# Mutations in a minibinder against a Dyadobacter four-helix bundle

A phenylalanine on the C-terminal tail of a four-helix bundle protein from Dyadobacter marks the site addressed by this 66-residue minibinder. The structures and effects described here are computed predictions, plausible but untested by experiment.

Target sequence: MRLEDLQIYQMAMKLGEDVWQIISEWSYWDKEAFGKQLIRAADSIAANLAEGFGRYHLKDSLNFCYYSRGSLKETISWLTKACNRNLLSKEKFEELTQLCNTLSIKLNNYIKTLRVPNFTVNK

Starting binder: SREDVENAARLYFRQAIQQGASFYLDDEASLQRAVAFAERQLREHGLPQASDEELRAAITRVHESI

Backbone model:
């Protein structure tokens, strides 16, 4: 399986692009105050998944999945602030957070799959 | 147990992810390979066997969740 076939990666890439398009319309001040941090968090979701996918050791792959999950939570936090400060419409905020919530569920399932315990040999 | 069946299914997909192998369930042969792996995991570790229906369902659920 290739990285680009992974649903969580596809969704993370889409989220980054959607955030980029939103921020591109913001004033210079809003880009400086929030935009840079928001796009960094949003793009880090996919970037961490990609870095973990290339790792030889499973533990390293899992750590990057945890970093990706952290970036997803940070993205939600910035989107919430943007909406509260009228930089993002309520309708667009709900659209993006629904994508974030779906991504969170799938990322947790991916982590669970990587973390699955091996069965013990007969005792 | 239901957890053991789910874990056997997850072990199949973890192996495929780690090896860069295809894990699409696009035909019966693909599904049968996954079921055979999961069934073997349970048998080789002395765990209660699951029906073919239970194994197929778990494989499908795990695949769709990731």
């Amino acid at each position: 399986m290739r990285l680009e076939d992974l649903q969580i990666y596809q969704m993370a890439m889409k989220l980054g692009e959607d955030v980029w398009q939103i921020i591109s319309e913001w004033s210079y001040w809003d880009k400086e105050a929030f935009g840079k941090q928001l796009i960094r968090a949003a793009d880090s979701i996919a970037a961490n998944l990609a870095e973990g996918f290339g790792r030889y050791h499973l533990k390293d792959s899992l750590n990057f999945c945890y970093y990706s999950r952290g970036s997803l939570k940070e993205t939600i936090s910035w989107l919430t602030k943007a909406c509260n400060r009228n930089l993002l419409s309520k309708e667009k905020f709900e659209e993006l957070t629904q994508l974030c919530n779906t991504l969170s569920i799938k990322l947790n399932n991916y982590i669970k799959t990587l973390r699955v315990p091996n069965f013990t040999v007969n005792k | 147990s239901r957890e053991d069946v789910e874990n056997a299914a997850r072990l199949y997909f973890r192996q495929a992810i780690q090896q860069g192998a295809s894990f699409y369930l696009d035909d019966e042969a693909s599904l049968q390979r996954a079921v055979a792996f999961a069934e073997r995991q349970l048998r080789e570790h002395g765990l209660p066997q699951a029906s073919d229906e239970e194994l197929r369902a778990a494989i499908t659920r795990v695949h769709e969740s990731i």

Target Phe119 lies against binder residues from helix 1, helix 2 and the following loop. Binder helix 1 also runs along target residues 109–118, while the binder's C-terminus meets target Lys106, Asn109 and Tyr110. Each step is compared with the parent sequence, the best design up to that point. All mutations are in the binder.

## Step 1: A8D, H45F, I66M

Together, A8D, H45F and I66M are expected to reduce affinity sharply, and the complex cannot be modelled reliably. Binder Ala8 and His45 both touch target Phe119 in the parent, so a charge or a larger ring may disturb its surroundings. The starting sequence remains the parent.

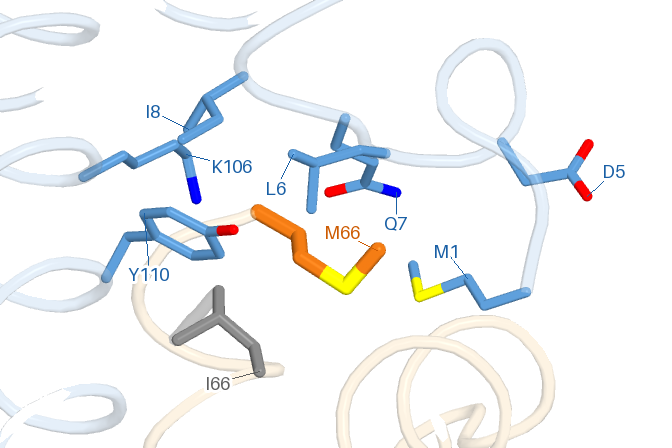
I66M near target Lys106 and Tyr110, with the old side chain gray, the new one orange and target residues blue. These views use one predicted model apiece and draw its polar contacts as dashes; the text follows the consensus of the predictions, so the two can differ.

## Step 2: I66M

On its own, I66M is expected to enhance affinity, and it is carried forward. The terminal methionine keeps isoleucine's contacts with target Asn109 and Tyr110 and adds Thr113, probably through its longer, flexible side chain. This points to A8D, H45F or both as the liability in step 1.

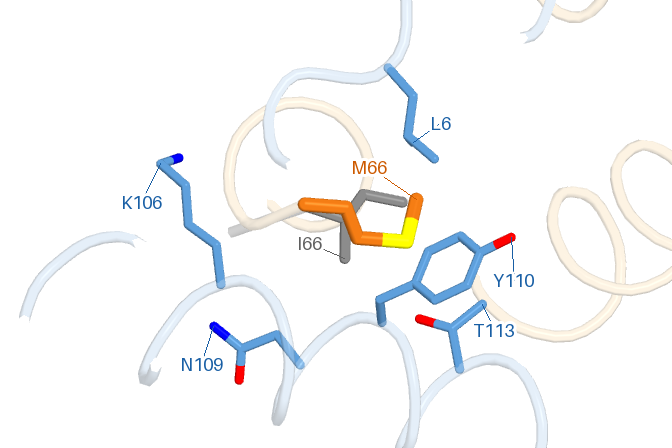
I66M beside target Asn109, Tyr110 and Thr113.

## Step 3: R14M, Q18F, A21E, S65H

A large loss of affinity is expected from R14M, Q18F, A21E and S65H, which yield no dependable complex. In the parent, Arg14 of binder helix 1 lies against target Leu58, Leu114 and Val116 and hydrogen-bonds to Asn118 and the Val116 backbone. Methionine cannot reproduce that bonding, though the other mutations may contribute. The parent stands.

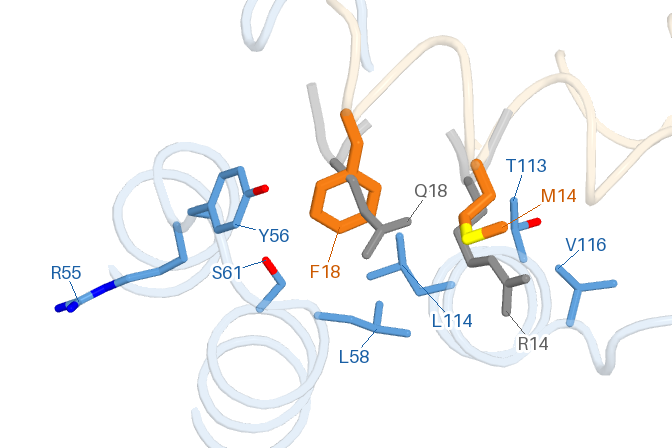
R14M and Q18F near target Tyr56, Leu58, Leu114 and Val116.

## Step 4: R14W, H45M, M66T

R14W, H45M and M66T are expected to reduce affinity greatly and are discarded. No binding mode is well defined. Tryptophan lacks arginine's flexible reach toward the target's tail, and threonine shortens the side chain that meets target Thr113; either could matter.

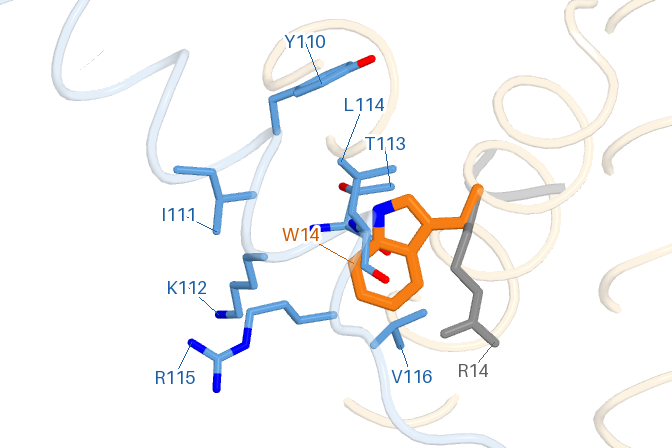
R14W, overlaid on the parent's pose, near target Thr113, Leu114 and Val116.

## Step 5: A8I, Q18T, F23W, S65W

With A8I, Q18T, F23W and S65W, expected affinity falls, so the parent is kept. Binder Trp23 spreads over target Met1, Leu6 and Phe53, where phenylalanine only grazed Leu6. However, binder Trp65 lacks serine's backbone hydrogen bond to target Asn109, and binder Met66 leaves target Tyr110 and Thr113. These losses may outweigh the added aromatic contact.

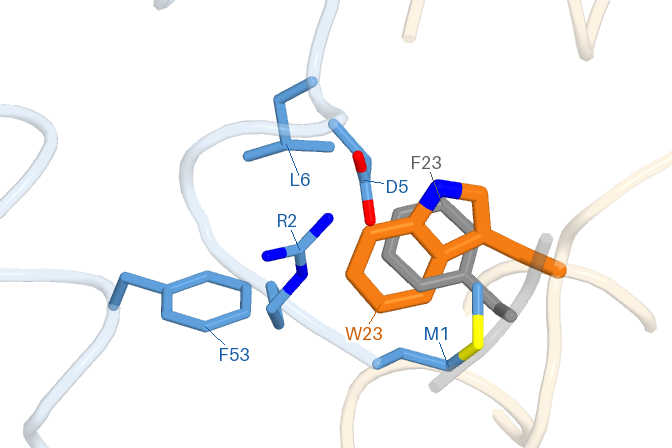
F23W beside target Met1, Leu6 and Phe53.

## Step 6: R10V, R14H, Y24W

The combination of R10V, R14H and Y24W is expected to reduce affinity severely and is set aside. Its placement on the target is uncertain. Both helix 1 arginines are shortened, including Arg10, which spans target Lys112, Thr113 and Val116 in the parent. Valine and histidine probably cannot cover the same surface.

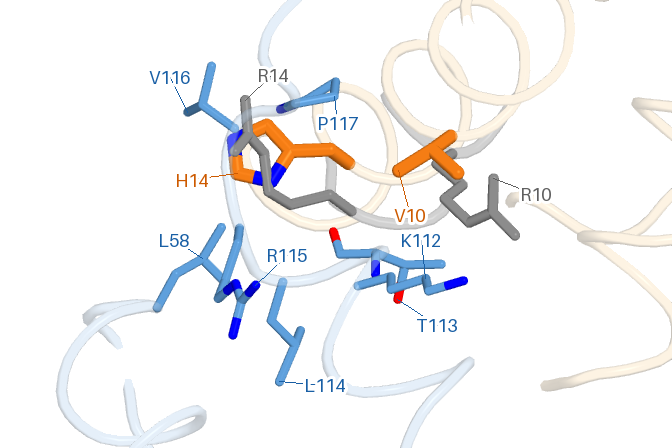
R14H and R10V near target Lys112, Thr113, Leu114 and Val116.

## Step 7: L11A, L47A, E64Q, M66I

Much lower affinity is expected for L11A, L47A, E64Q and M66I, and none is retained. Both leucines touch target Phe119 in the parent, and neither alanine does. New backbone hydrogen bonds from the binder's C-terminus to target Gln7 and Ile8 apparently cannot compensate for the thinner hydrophobic cover.

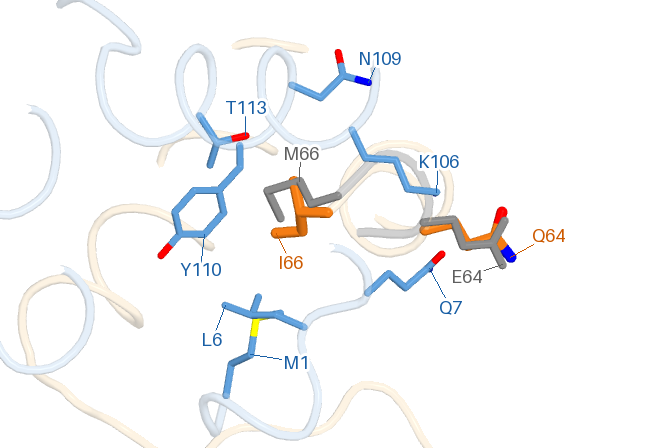
M66I and E64Q near target Gln7, Lys106, Asn109 and Tyr110.

## Step 8: R2E, Q15H, I17V, M66V

R2E, Q15H, I17V and M66V leave expected affinity essentially unchanged, and the parent stays. Binder positions 2 and 15 lie outside the interface. Binder Val17 trades target Tyr110 and Leu114 for Phe53, and binder Val66 misses target Thr113. Binder Phe13 now meets target Met1, Tyr110 and Thr113, perhaps balancing the losses.

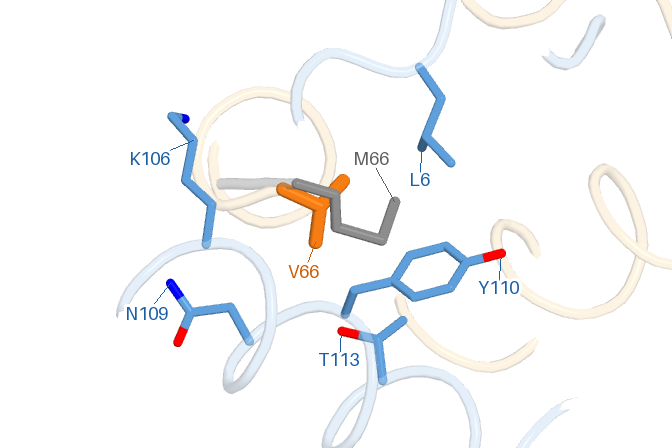
M66V near target Asn109, Tyr110 and Thr113.

## Step 9: R14E, G20S, Y24W

R14E, G20S and Y24W are expected to reduce affinity drastically, leaving no trustworthy complex. Glutamate cannot donate hydrogen bonds to the target's tail as binder Arg14 does, a plausible cause, although the loop mutations are not separated from it. The parent is unchanged.

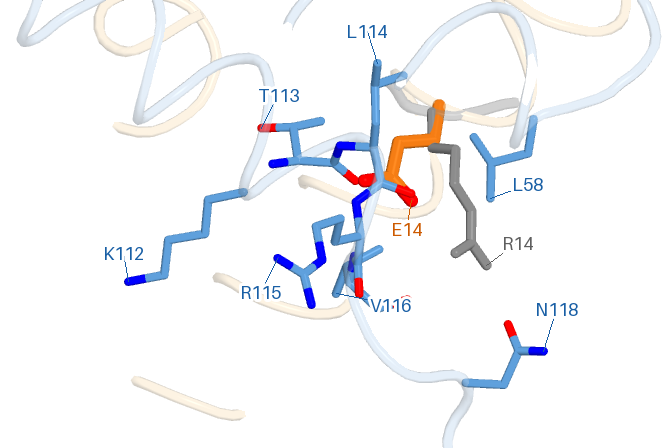
R14E, overlaid on the parent's pose, near target Leu114, Val116 and Asn118.

## Step 10: N7I, Y24A, H63R

N7I, Y24A and H63R are expected to enhance affinity and define the new parent sequence. Ile7 in binder helix 1 meets target Val116 and Phe119 as asparagine did, but should suit these nonpolar partners better. Binder Ala24 gives up tyrosine's hydrogen bond to target Asp5, while Arg63 in binder helix 3 gains one to the Asp5 backbone. Their individual contributions are unresolved.

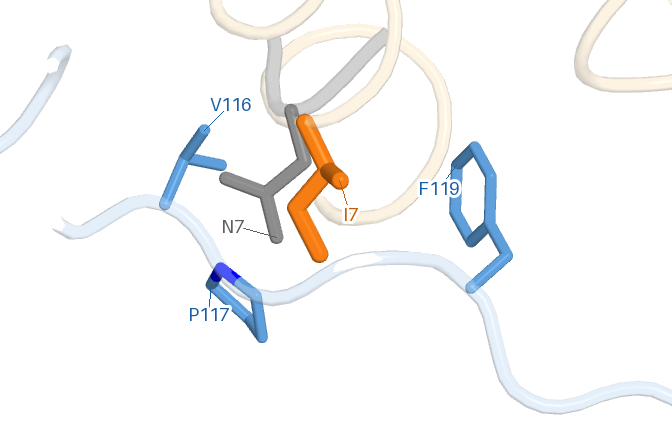
N7I beside target Val116, Pro117 and Phe119.

## Step 11: D4K, A16R, Q18M

A gain in affinity is expected from D4K, A16R and Q18M, and all are adopted. In binder helix 1, Met18 rests against target Leu58, which glutamine only brushed, while Lys4 retains contact with target Phe119 and Arg16 makes no lasting contact. The hydrophobic pairing is a plausible explanation, but is not tested alone.

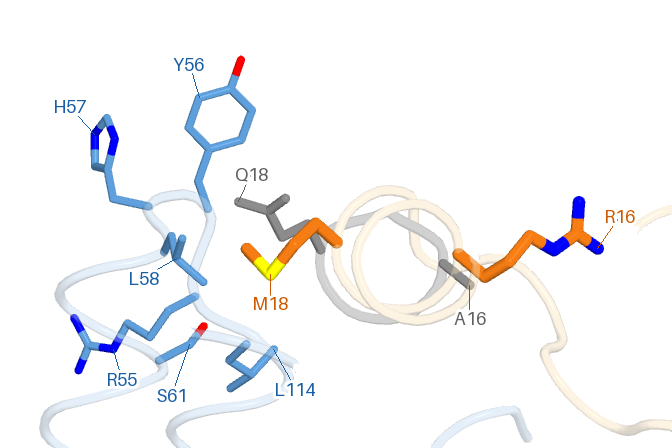
Q18M and A16R near target Tyr56, Leu58 and Ser61.

## Step 12: K4E, I7K, A24Q

Expected affinity drops steeply with K4E, I7K and A24Q, so the parent is retained. The model finds no convincing arrangement. Binder Lys7 would bring a charge to the nonpolar surface of target Val116 and Phe119. K4E seems a less likely cause, since earlier parents accommodate an acidic residue there.

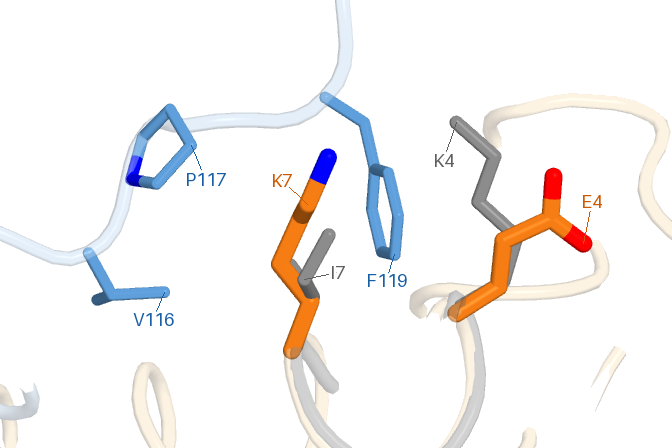
I7K and K4E, overlaid on the parent's pose, near target Val116 and Phe119.

## Step 13: Q15H, I17V, F23T, E64D

As a group, Q15H, I17V, F23T and E64D are expected to enhance affinity and pass into the parent sequence. Binder Val17 keeps target Tyr110 and Leu114, adds Phe53 and forms a backbone hydrogen bond with Gly54. Binder Thr23 retains target Leu6 but releases Asp5 and Phe53, perhaps making room for Val17. Binder Asp64 preserves the backbone bond to target Lys106. Q15H and I17V also appear in the neutral step 8, so any benefit from them seems to depend on context.

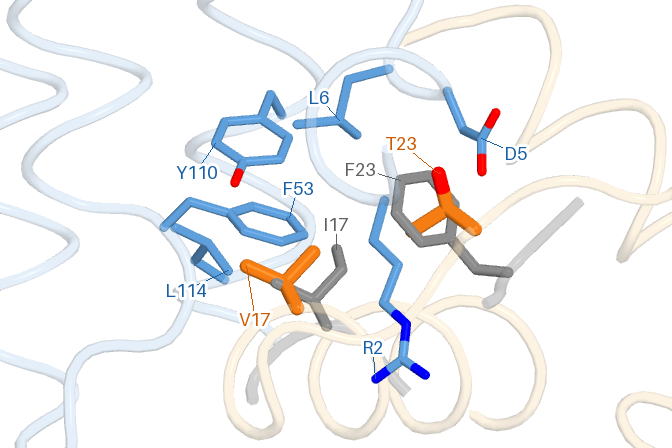
I17V and F23T near target Leu6, Phe53, Tyr110 and Leu114.

## Step 14: K4R, L11F, L42Y

K4R, L11F and L42Y are expected to reduce affinity substantially and are rejected. The complex is poorly defined. All three positions touch target Phe119 in the parent, so the larger side chains may crowd its ring.

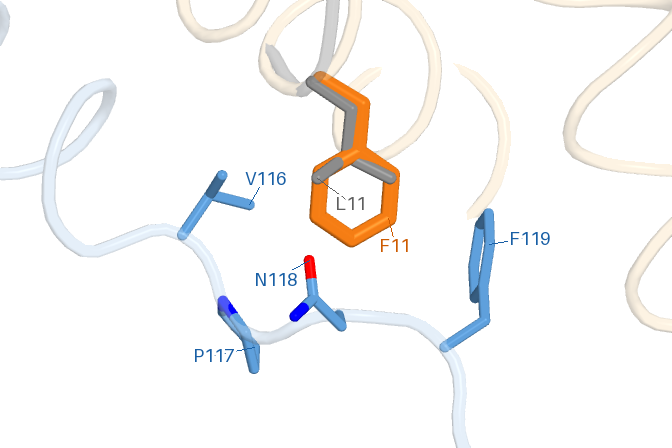
L11F, overlaid on the parent's pose, near target Val116, Asn118 and Phe119.

## Step 15: M18E, S22A, D64E

For M18E, S22A and D64E, the expected result is far lower affinity, and the parent stays. Binder Glu18 loses target Ser61 and only skims Leu58, a poor partner for a carboxylate. Binder Ala22 touches target Met1 but lacks serine's hydrogen bond to Asp5. Binder Val17 also separates from target Phe53 and Gly54, suggesting that this whole edge loosens.

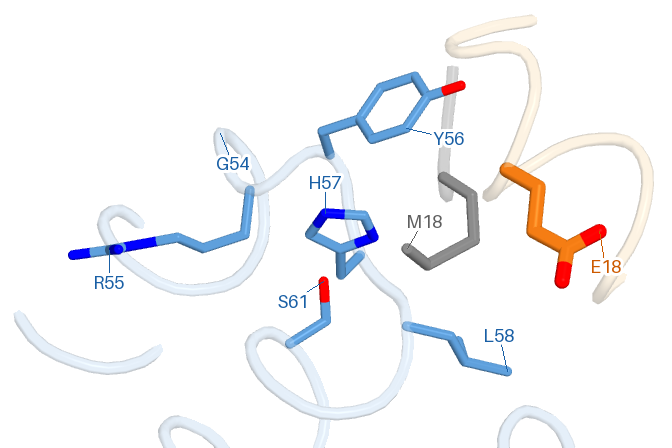
M18E near target Gly54, Leu58 and Ser61.

## Step 16: L11E, L47Q, S65Q

L11E, L47Q and S65Q are expected to reduce affinity heavily and are not kept. No reliable placement emerges. Replacing both leucines with polar residues probably deprives target Val116 and Phe119 of hydrophobic cover, consistent with step 7.

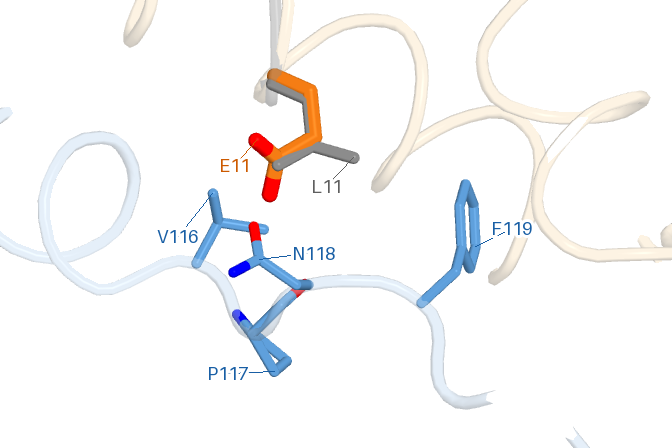
L11E, overlaid on the parent's pose, near target Val116 and Phe119.

## Step 17: R10N, R14I, V17I, A21S

A major reduction in affinity is expected from R10N, R14I, V17I and A21S, again without a credible complex. In the parent, binder Arg10 hydrogen-bonds to target Thr113, and binder Arg14 to Asn118 and the Leu114 and Val116 backbones. Asparagine may be too short, and the isoleucine side chain cannot form such bonds. The parent stands.

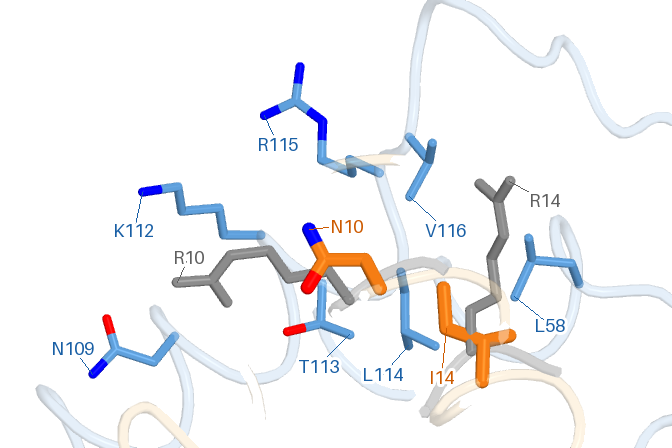
R14I and R10N near target Lys112, Thr113, Leu114 and Val116.

## The final design

The best design comes from step 13 and carries D4K, N7I, Q15H, A16R, I17V, Q18M, F23T, Y24A, H63R, E64D and I66M. Its interface is modelled with confidence, and its expected affinity is far above that of the starting binder.

Final binder: SREKVEIAARLYFRHRVMQGASTALDDEASLQRAVAFAERQLREHGLPQASDEELRAAITRVRDSM

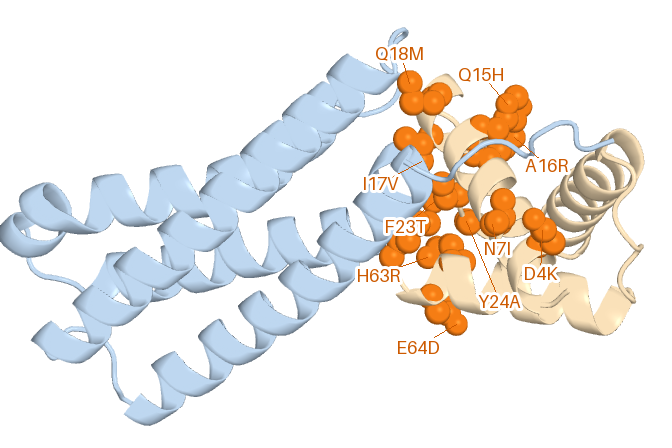
The final complex, with the target pale blue, the binder pale orange and side chains that differ from the start as orange spheres.

## What the predictions favor

Around target Val116 and Phe119, the predictions favor a largely aliphatic cradle of binder Ile7, Ala8, Leu11, Leu42 and Leu47, bordered by Lys4, Gln41 and His45. They also favor arginine at binder position 14, combining nonpolar contact with hydrogen bonds to the target's tail. Every variant replacing it fares far worse, although each carries other mutations. Binder Arg10 bonds to target Thr113, but is never changed independently of Arg14.

Elsewhere, the favored binder has Val17 against target Phe53, Tyr110 and Leu114, Met18 against Leu58, and Ser22 and Arg63 bonding to Asp5. At its C-terminus, positions 64 and 65 make backbone hydrogen bonds to target Lys106 and Asn109, and Met66, the only mutation tested alone, reaches Thr113.

With the caveat that they are tested only in groups, the changes to avoid are charges at binder positions 7, 8, 11 and 18, trimmed leucines or added aromatic rings around target Phe119, and the loss of binder Arg14.